# Mutating a minibinder against an archaeal thioredoxin family protein

The target was a thioredoxin family protein from Archaea.

Target sequence: MALLESNMQALKLGEKAKEFTLLGTDDKMHSLNDIAGKDENINLTKPKTTIVMFMCNHCPYVKGINNRINKIREMFTQEELVIVGINSNNAANYPDDSFENMKLFHKKFHVDYYLLDETQEVARAYHATCTPDIFLFDSGLKLVYHGRIDDGYIDESKVKQHDLVNAIRKTISGEKIEFAQKASMGCSIKWKN

Starting binder: HNHRRRQRRMRRSRRRIRELEAEIYRTLPKHEEVLHSGDESAAARALARRYAVRVDYLLDEVAALKKGNKQDEEEDEEERRQQQ

Folding the sequences together gives this model.
Amino acid sequence: MALLESNMQALKLGEKAKEFTLLGTDDKMHSLNDIAGKDENINLTKPKTTIVMFMCNHCPYVKGINNRINKIREMFTQEELVIVGINSNNAANYPDDSFENMKLFHKKFHVDYYLLDETQEVARAYHATCTPDIFLFDSGLKLVYHGRIDDGYIDESKVKQHDLVNAIRKTISGEKIEFAQKASMGCSIKWKN
Amino acid sequence: HNHRRRQRRMRRSRRRIRELEAEIYRTLPKHEEVLHSGDESAAARALARRYAVRVDYLLDEVAALKKGNKQDEEEDEEERRQQQ
């Protein structure tokens, strides 16, 4: 039976983000530290609040949040927030998740980086289970939110609680997130083994 | 072995994909209805899981058919190249 909710035993709140260096749809390698603007880049650049989202090209739960992710991109500046999408699915068995299809999907799904986790080591390190699986890190790369985008899931018209937007605003402002963090739901990550 | 056999198989496969996708689109609203009901009981969570598992299974079946179609397309292209 596939796991379809985010894993409550994933990274704990306050835990440091697991490092990675992955190939992006722009055909360049990107490290998490460079993306997030960590200390080695601090001369005139502030470290950023960072979303790491496990996603895929075909899952209805990912497609269903496309507009809301794009709205989030518009709400926050590039200096305030970086959004990193990671595709960990086995493309040999799931052709819709090919790197070529990642490039096409990235044109309409406005994450800042869309990275290929070909070995699936990053998904395993984050204990990611589904797509979308959303991790929010503060400017120190400490986990502050792990959960759903909102309570609408696929249906934007049903949103009453803007969980991720609220989490982003509090994190950028240095405020503590005190509301209950609810699991995300999505298609299972497609493992090679 | 030949182009016509692979083309017939691919046409049957595409029809099956459309049928599976139609079932996905019928199942997703049922899953969302449970998710938006406000019912957090064990029974409601089990029902939501059953719909989600069904959607995931149907997507796996679609992926398997698409993989087979890709293999048939590659064989057609190789055969054409060898005959030209």

All structures and binding effects described here were predicted by computation, and none was measured experimentally.

## Step 1: p.Ala63Gly

With p.Ala63Gly in the binder's second helix, computed binding went down. Ala63 had rested against the target's Tyr94, whereas glycine only grazed Asn93, Tyr94 and Pro95. Losing the methyl group probably cost a small, snug contact, and glycine also tends to destabilize helices. Alanine stayed.

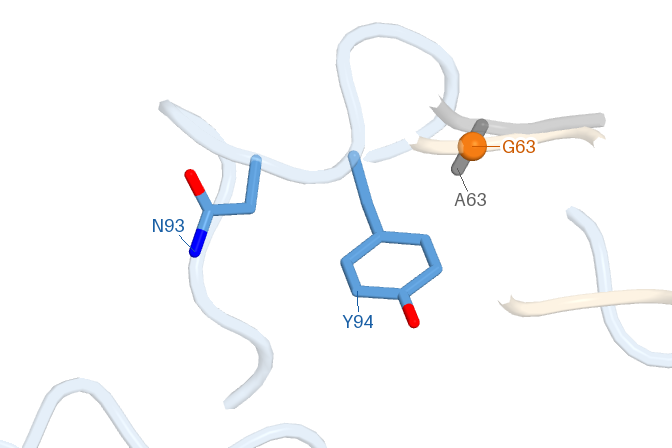
The p.Ala63Gly site near target Asn93 and Tyr94, with the old side chain in gray, the new one in orange and target residues in blue. Each close-up shows one of several predicted models, with close polar atoms joined by dashes; some don't hold up in repeat predictions, and the text doesn't count them.

## Step 2: p.Lys67Glu

Computed binding went down sharply when p.Lys67Glu reversed a charge further along the second helix. The lysine had hydrogen-bonded to target Asn93 and lain against Pro95, but glutamate hardly reached that loop. Contacts also changed around the target's N-terminus, where binder Val53 and Asp56 lost Leu4. A shorter, acidic side chain plausibly suited a loop containing the target's Asp96 poorly. The mutation was dropped.

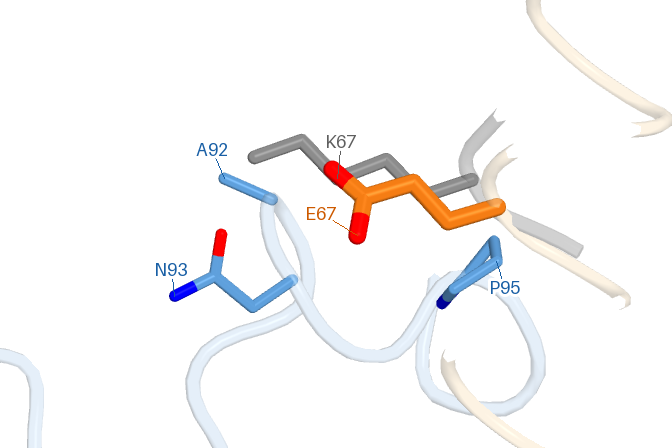
The p.Lys67Glu site beside target Ala92, Asn93 and Pro95.

## Step 3: p.Leu59Asp

The mutation p.Leu59Asp, also in the second helix, sent computed binding down. Leucine had covered the target's Pro60. Aspartate instead formed a hydrogen bond to target His58 and a salt bridge with Lys190, while binder Val53 lost touch with Leu4. The new polar contacts apparently did not repay the loss of nonpolar contact and the cost of stripping water from a carboxylate. Leu59 remained.

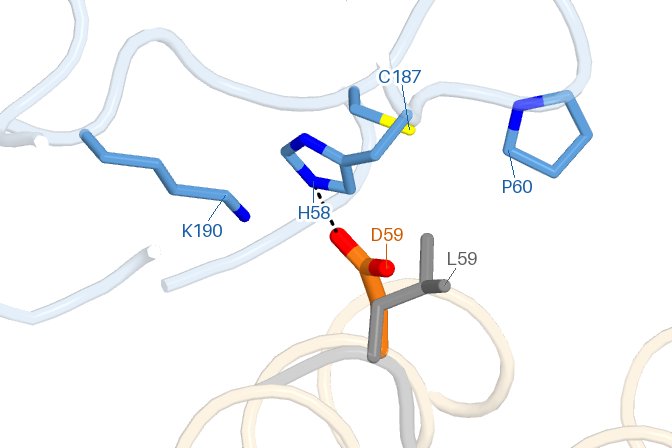
The p.Leu59Asp site among target His58, Pro60, Cys187 and Lys190.

## Step 4: p.Lys66Leu

A large drop in computed binding followed p.Lys66Leu in the second helix. Lys66 had formed a salt bridge with target Asp96, and leucine found no lasting partner. The likely problem was giving up an interaction with this loop and getting nothing in return, which does not prove that the charge itself was essential. The starting binder was still the best design so far.

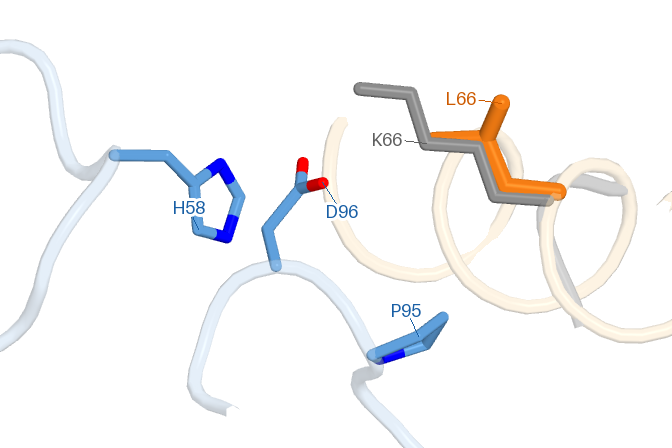
The p.Lys66Leu site with target His58, Pro95 and Asp96.

## Step 5: p.Leu28His

In the first helix, p.Leu28His drove computed binding far down. Leu28 had sat against the target's Pro60, a nonpolar surface that a polar imidazole may suit poorly. The mutant could not be placed reliably on the target, so its contacts could not confirm that explanation. Leucine was retained.

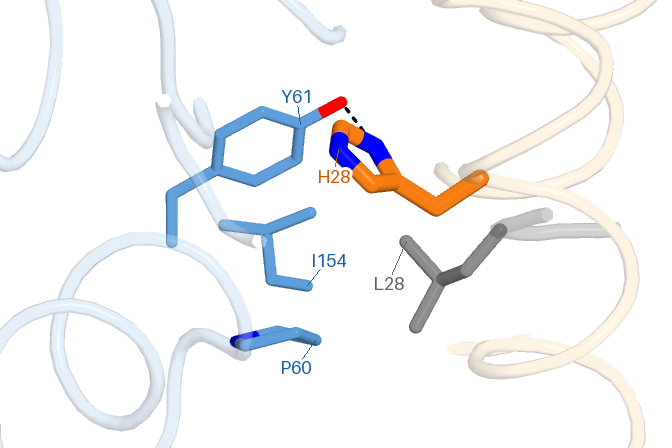
The p.Leu28His site near target Pro60, Tyr61 and Ile154.

## Step 6: p.Val53Phe

Computed binding went up with p.Val53Phe in the second helix. Valine had touched the target's Met1 and Leu4, while phenylalanine settled on Leu4 alone. Elsewhere, binder Glu32 gained a hydrogen bond to the backbone of target Ile154, and binder Leu59 reached His58. The broad nonpolar ring may have covered Leu4 better and steadied the whole interface. This became the best design so far.

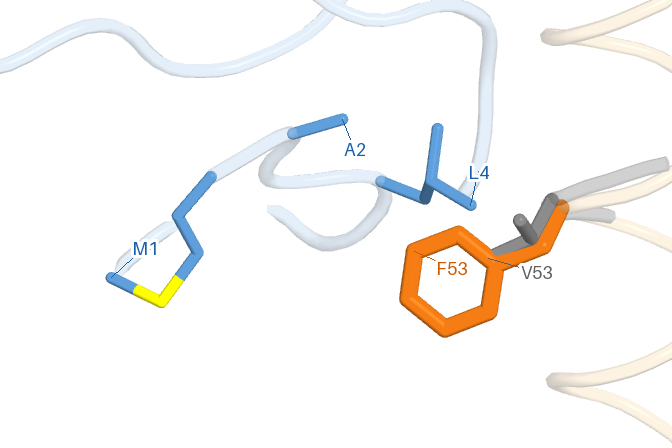
The p.Val53Phe site beside target Met1, Ala2 and Leu4.

## Step 7: p.His31Tyr

Introducing p.His31Tyr into the first helix brought computed binding down. His31 had both hydrogen-bonded to and leaned against target Tyr61, but the tyrosine contacted Leu3 instead, and the binder shifted. Binder Glu32 took over at Tyr61, while the first helix lost its hydrogen bonds to the target backbone at Gly152 and Ile154, along with its contact to Tyr153. The longer side chain probably could not fit where histidine had, and it was not kept.

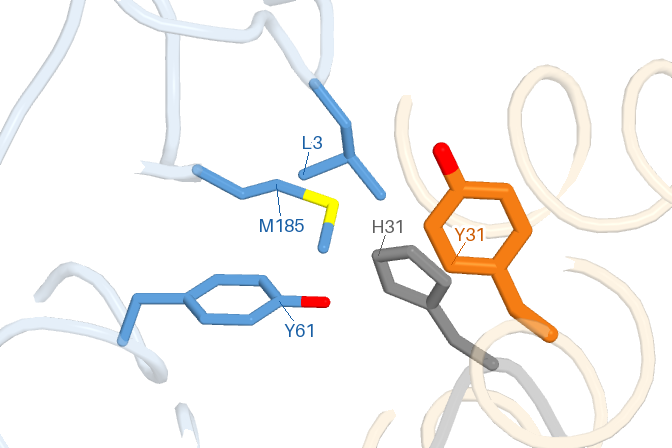
The p.His31Tyr site with target Leu3, Tyr61 and Met185.

## Step 8: p.Phe53Tyr

Adding a hydroxyl through p.Phe53Tyr made computed binding go down. Both rings lay against target Leu4, so the contacts did not explain the difference. One possibility was that a polar group sat unfavorably in these nonpolar surroundings. Phe53 stayed.

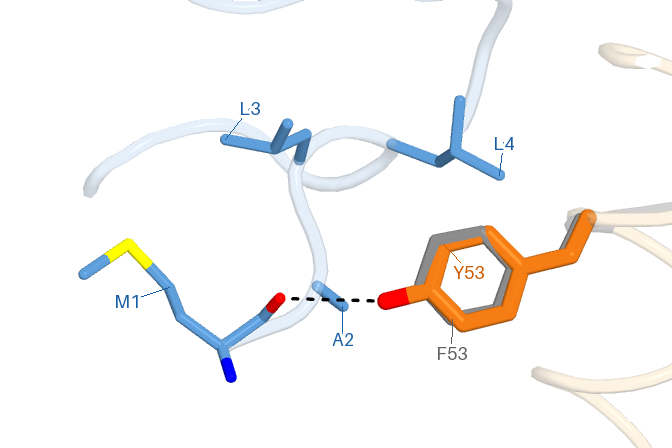
The p.Phe53Tyr site next to target Met1, Ala2, Leu3 and Leu4.

## Step 9: p.Glu32Pro

After p.Glu32Pro in the first helix, computed binding went down steeply. Glutamate had hydrogen-bonded to the backbone of target Ile154, while proline touched Tyr153 and Met185 instead. Binder His36 also lost its hold on Gly152. Proline cannot form that side-chain hydrogen bond and lacks the backbone NH used within a helix, so it probably distorted this stretch. It was discarded.

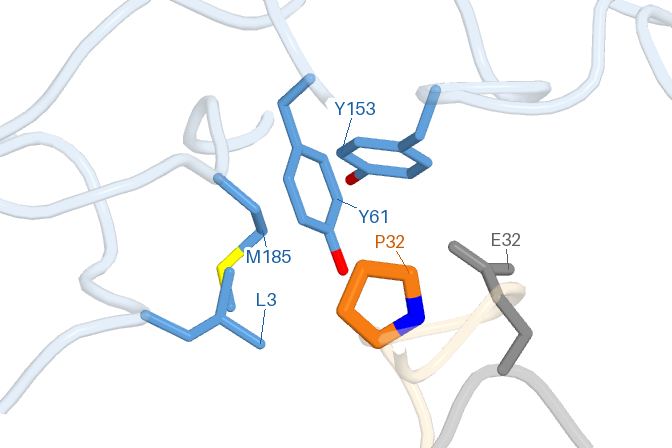
The p.Glu32Pro site with target Leu3, Tyr61, Tyr153 and Met185, showing the old binder laid onto the new pose.

## Step 10: p.Ala52Glu

Computed binding went a long way down with p.Ala52Glu in the second helix. In the best design so far, Ala52 only brushed target Leu4 and Tyr61. Glutamate made no stable contact, and the binder moved, separating its His31 from Tyr61 and breaking the bond from its Glu32 to Ile154. A charge was probably unwelcome in this largely nonpolar space, and alanine remained.

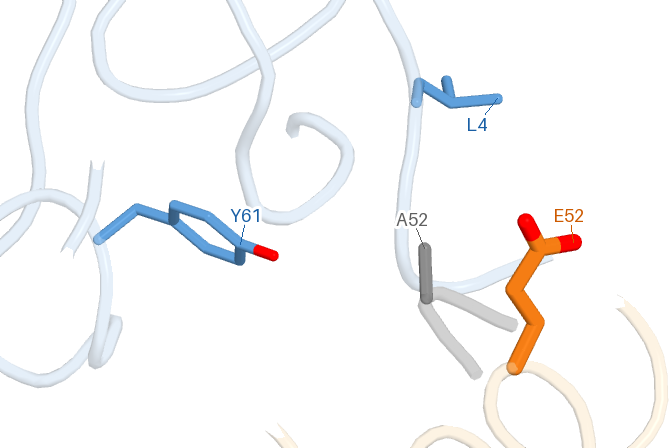
The p.Ala52Glu site facing target Leu4 and Tyr61.

## Step 11: p.Leu59Thr

The mutation p.Leu59Thr moved computed binding up. Threonine kept leucine's contact with target Pro60 but gave up His58. Binder Ile24, Leu35 and Ala52 gained contacts with Pro60, Met185 and Leu4, respectively, although His36 lost Gly152. Unlike the aspartate of step 3, threonine was uncharged and offered a methyl group, and being smaller than leucine may have let its neighbors settle closer. It joined Phe53 in the best design so far.

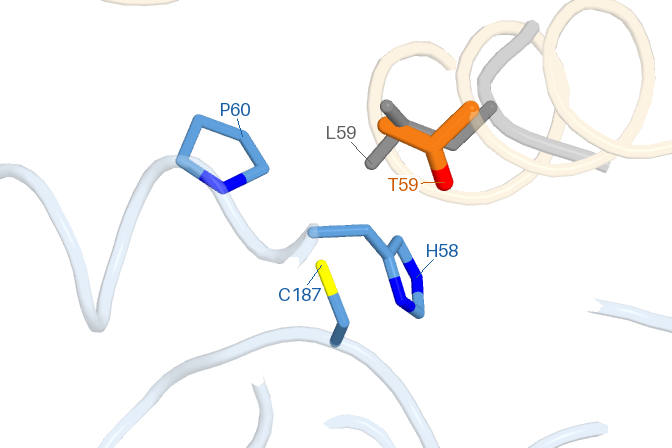
The p.Leu59Thr site near target His58, Pro60 and Cys187.

## Step 12: p.Arg49Trp and p.Ala52Leu

Made together in the second helix, p.Arg49Trp and p.Ala52Leu took computed binding up. Arg49 had no persistent partner by then, whereas tryptophan lay against target Leu4. Leu52 kept alanine's contact with Leu4 and extended to Tyr61, Met185 and Gly186. Binder His36 regained Gly152, and binder Val55 and Asp56 reached Pro60 and Cys187, respectively.

Better hydrophobic filling was a reasonable explanation, and it suggested that charge, more than size, had been the trouble in step 10. Neither mutation was tested alone, so the credit could not be divided. Both were carried forward.

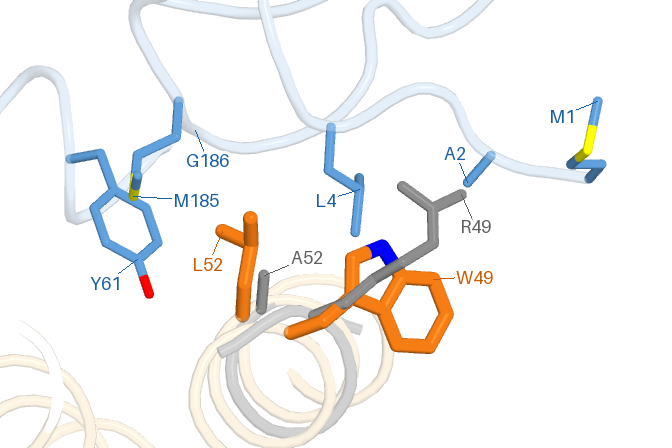
The p.Arg49Trp and p.Ala52Leu sites with target Leu4, Tyr61, Met185 and Gly186.

## Step 13: p.Leu35Phe and p.Asp56Val

Combining p.Leu35Phe in the first helix with p.Asp56Val in the second pushed computed binding far down. Leu35 had nestled against target Tyr153 and Met185. Asp56 had hydrogen-bonded to both the backbone and side chain of Ser188 and formed a salt bridge with Lys190, none of which a valine side chain can do. The phenylalanine might also have crowded its site. With no dependable model of the complex, neither could be singled out, and both were dropped.

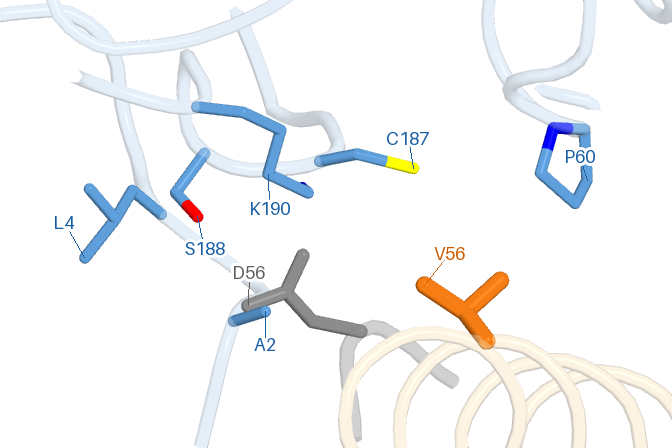
The p.Asp56Val site with target Leu4, Cys187, Ser188 and Lys190.

## Step 14: p.Glu32Ser and p.Lys66Ile

Computed binding stayed about level when p.Glu32Ser in the first helix was paired with p.Lys66Ile in the second. Serine lost the hydrogen bond to the backbone of target Ile154 but still touched that residue, and it replaced a like-charge encounter with Asp155 by a hydrogen bond. Isoleucine gave up the salt bridge with target Asp96 but stayed against Pro95, unlike the leucine of step 4.

The effects may have canceled, or both may have been small. In this combination, at least, neither original charge seemed indispensable. The best design so far did not change.

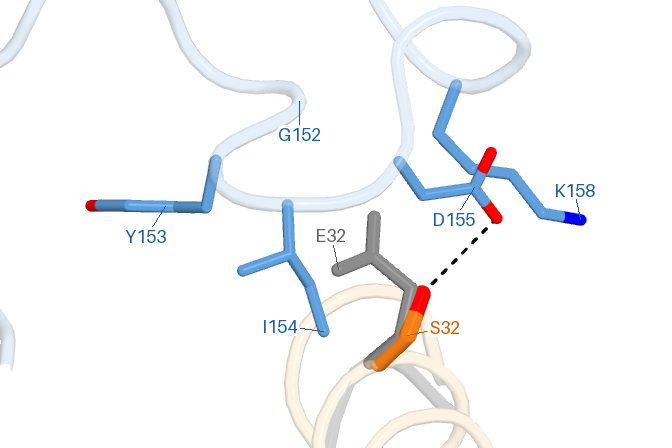
The p.Glu32Ser site beside target Tyr153, Ile154, Asp155 and Lys158.

## Step 15: p.Asp56Tyr

On its own, p.Asp56Tyr in the second helix sent computed binding sharply down. No trustworthy binding pose emerged, but a bulky, neutral ring was unlikely to reproduce aspartate's bonds to target Ser188 and Lys190. This supported the idea that losing Asp56 had contributed in step 13. Aspartate was kept.

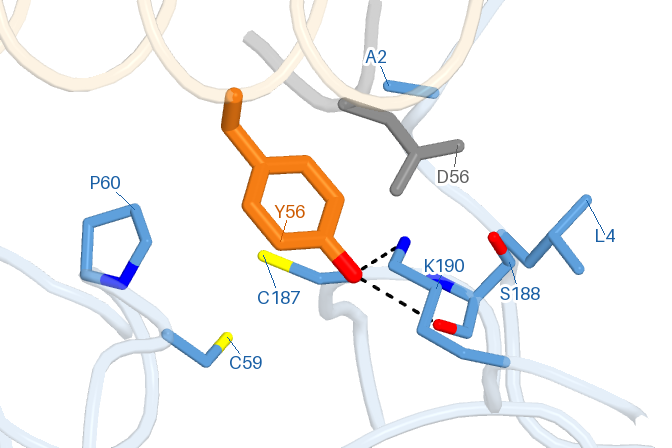
The p.Asp56Tyr site among target Leu4, Pro60, Cys187, Ser188 and Lys190.

## The resulting design

The best design overall came from step 12 and carried p.Arg49Trp, p.Ala52Leu, p.Val53Phe and p.Leu59Thr. Its computed binding was far above that of the starting binder, and its interface was predicted with confidence.

Final binder: HNHRRRQRRMRRSRRRIRELEAEIYRTLPKHEEVLHSGDESAAARALAWRYLFRVDYLTDEVAALKKGNKQDEEEDEEERRQQQ

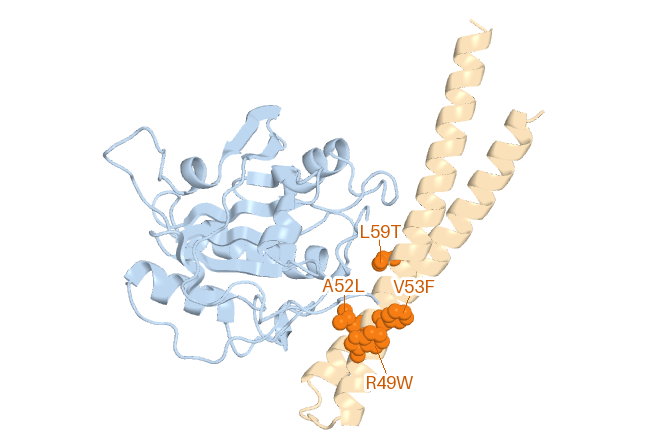
The whole final complex, with the target in pale blue, the binder in pale orange and side chains that differ from the start as orange spheres.

## What the predictions favored against this target

Around the target's Leu4, the predictions favored large hydrophobic side chains: Phe53 and the Trp49 and Leu52 pair, with Leu52 also reaching Tyr61 and Met185. Target Pro60 was best served by binder Leu28 and the compact, uncharged Thr59, and target Tyr61 by binder His31.

Polar contacts were favored where the target offered matching partners, with binder Asp56 at Ser188 and Lys190, and Lys67 at Asn93. Binder Ala63 supplied a small contact with Tyr94. Positions 32 and 66 appeared more flexible when changed together, with the target's Ile154 and Pro95 still contacted. Binder Leu35, His36 and Asp60 also lined the interface but were never tested individually.

The predictions argued against acidic residues at binder positions 52, 59 and 67, tyrosine at 31, 53 and 56, histidine at 28, leucine at 66, and helix-disrupting proline at 32 or glycine at 63.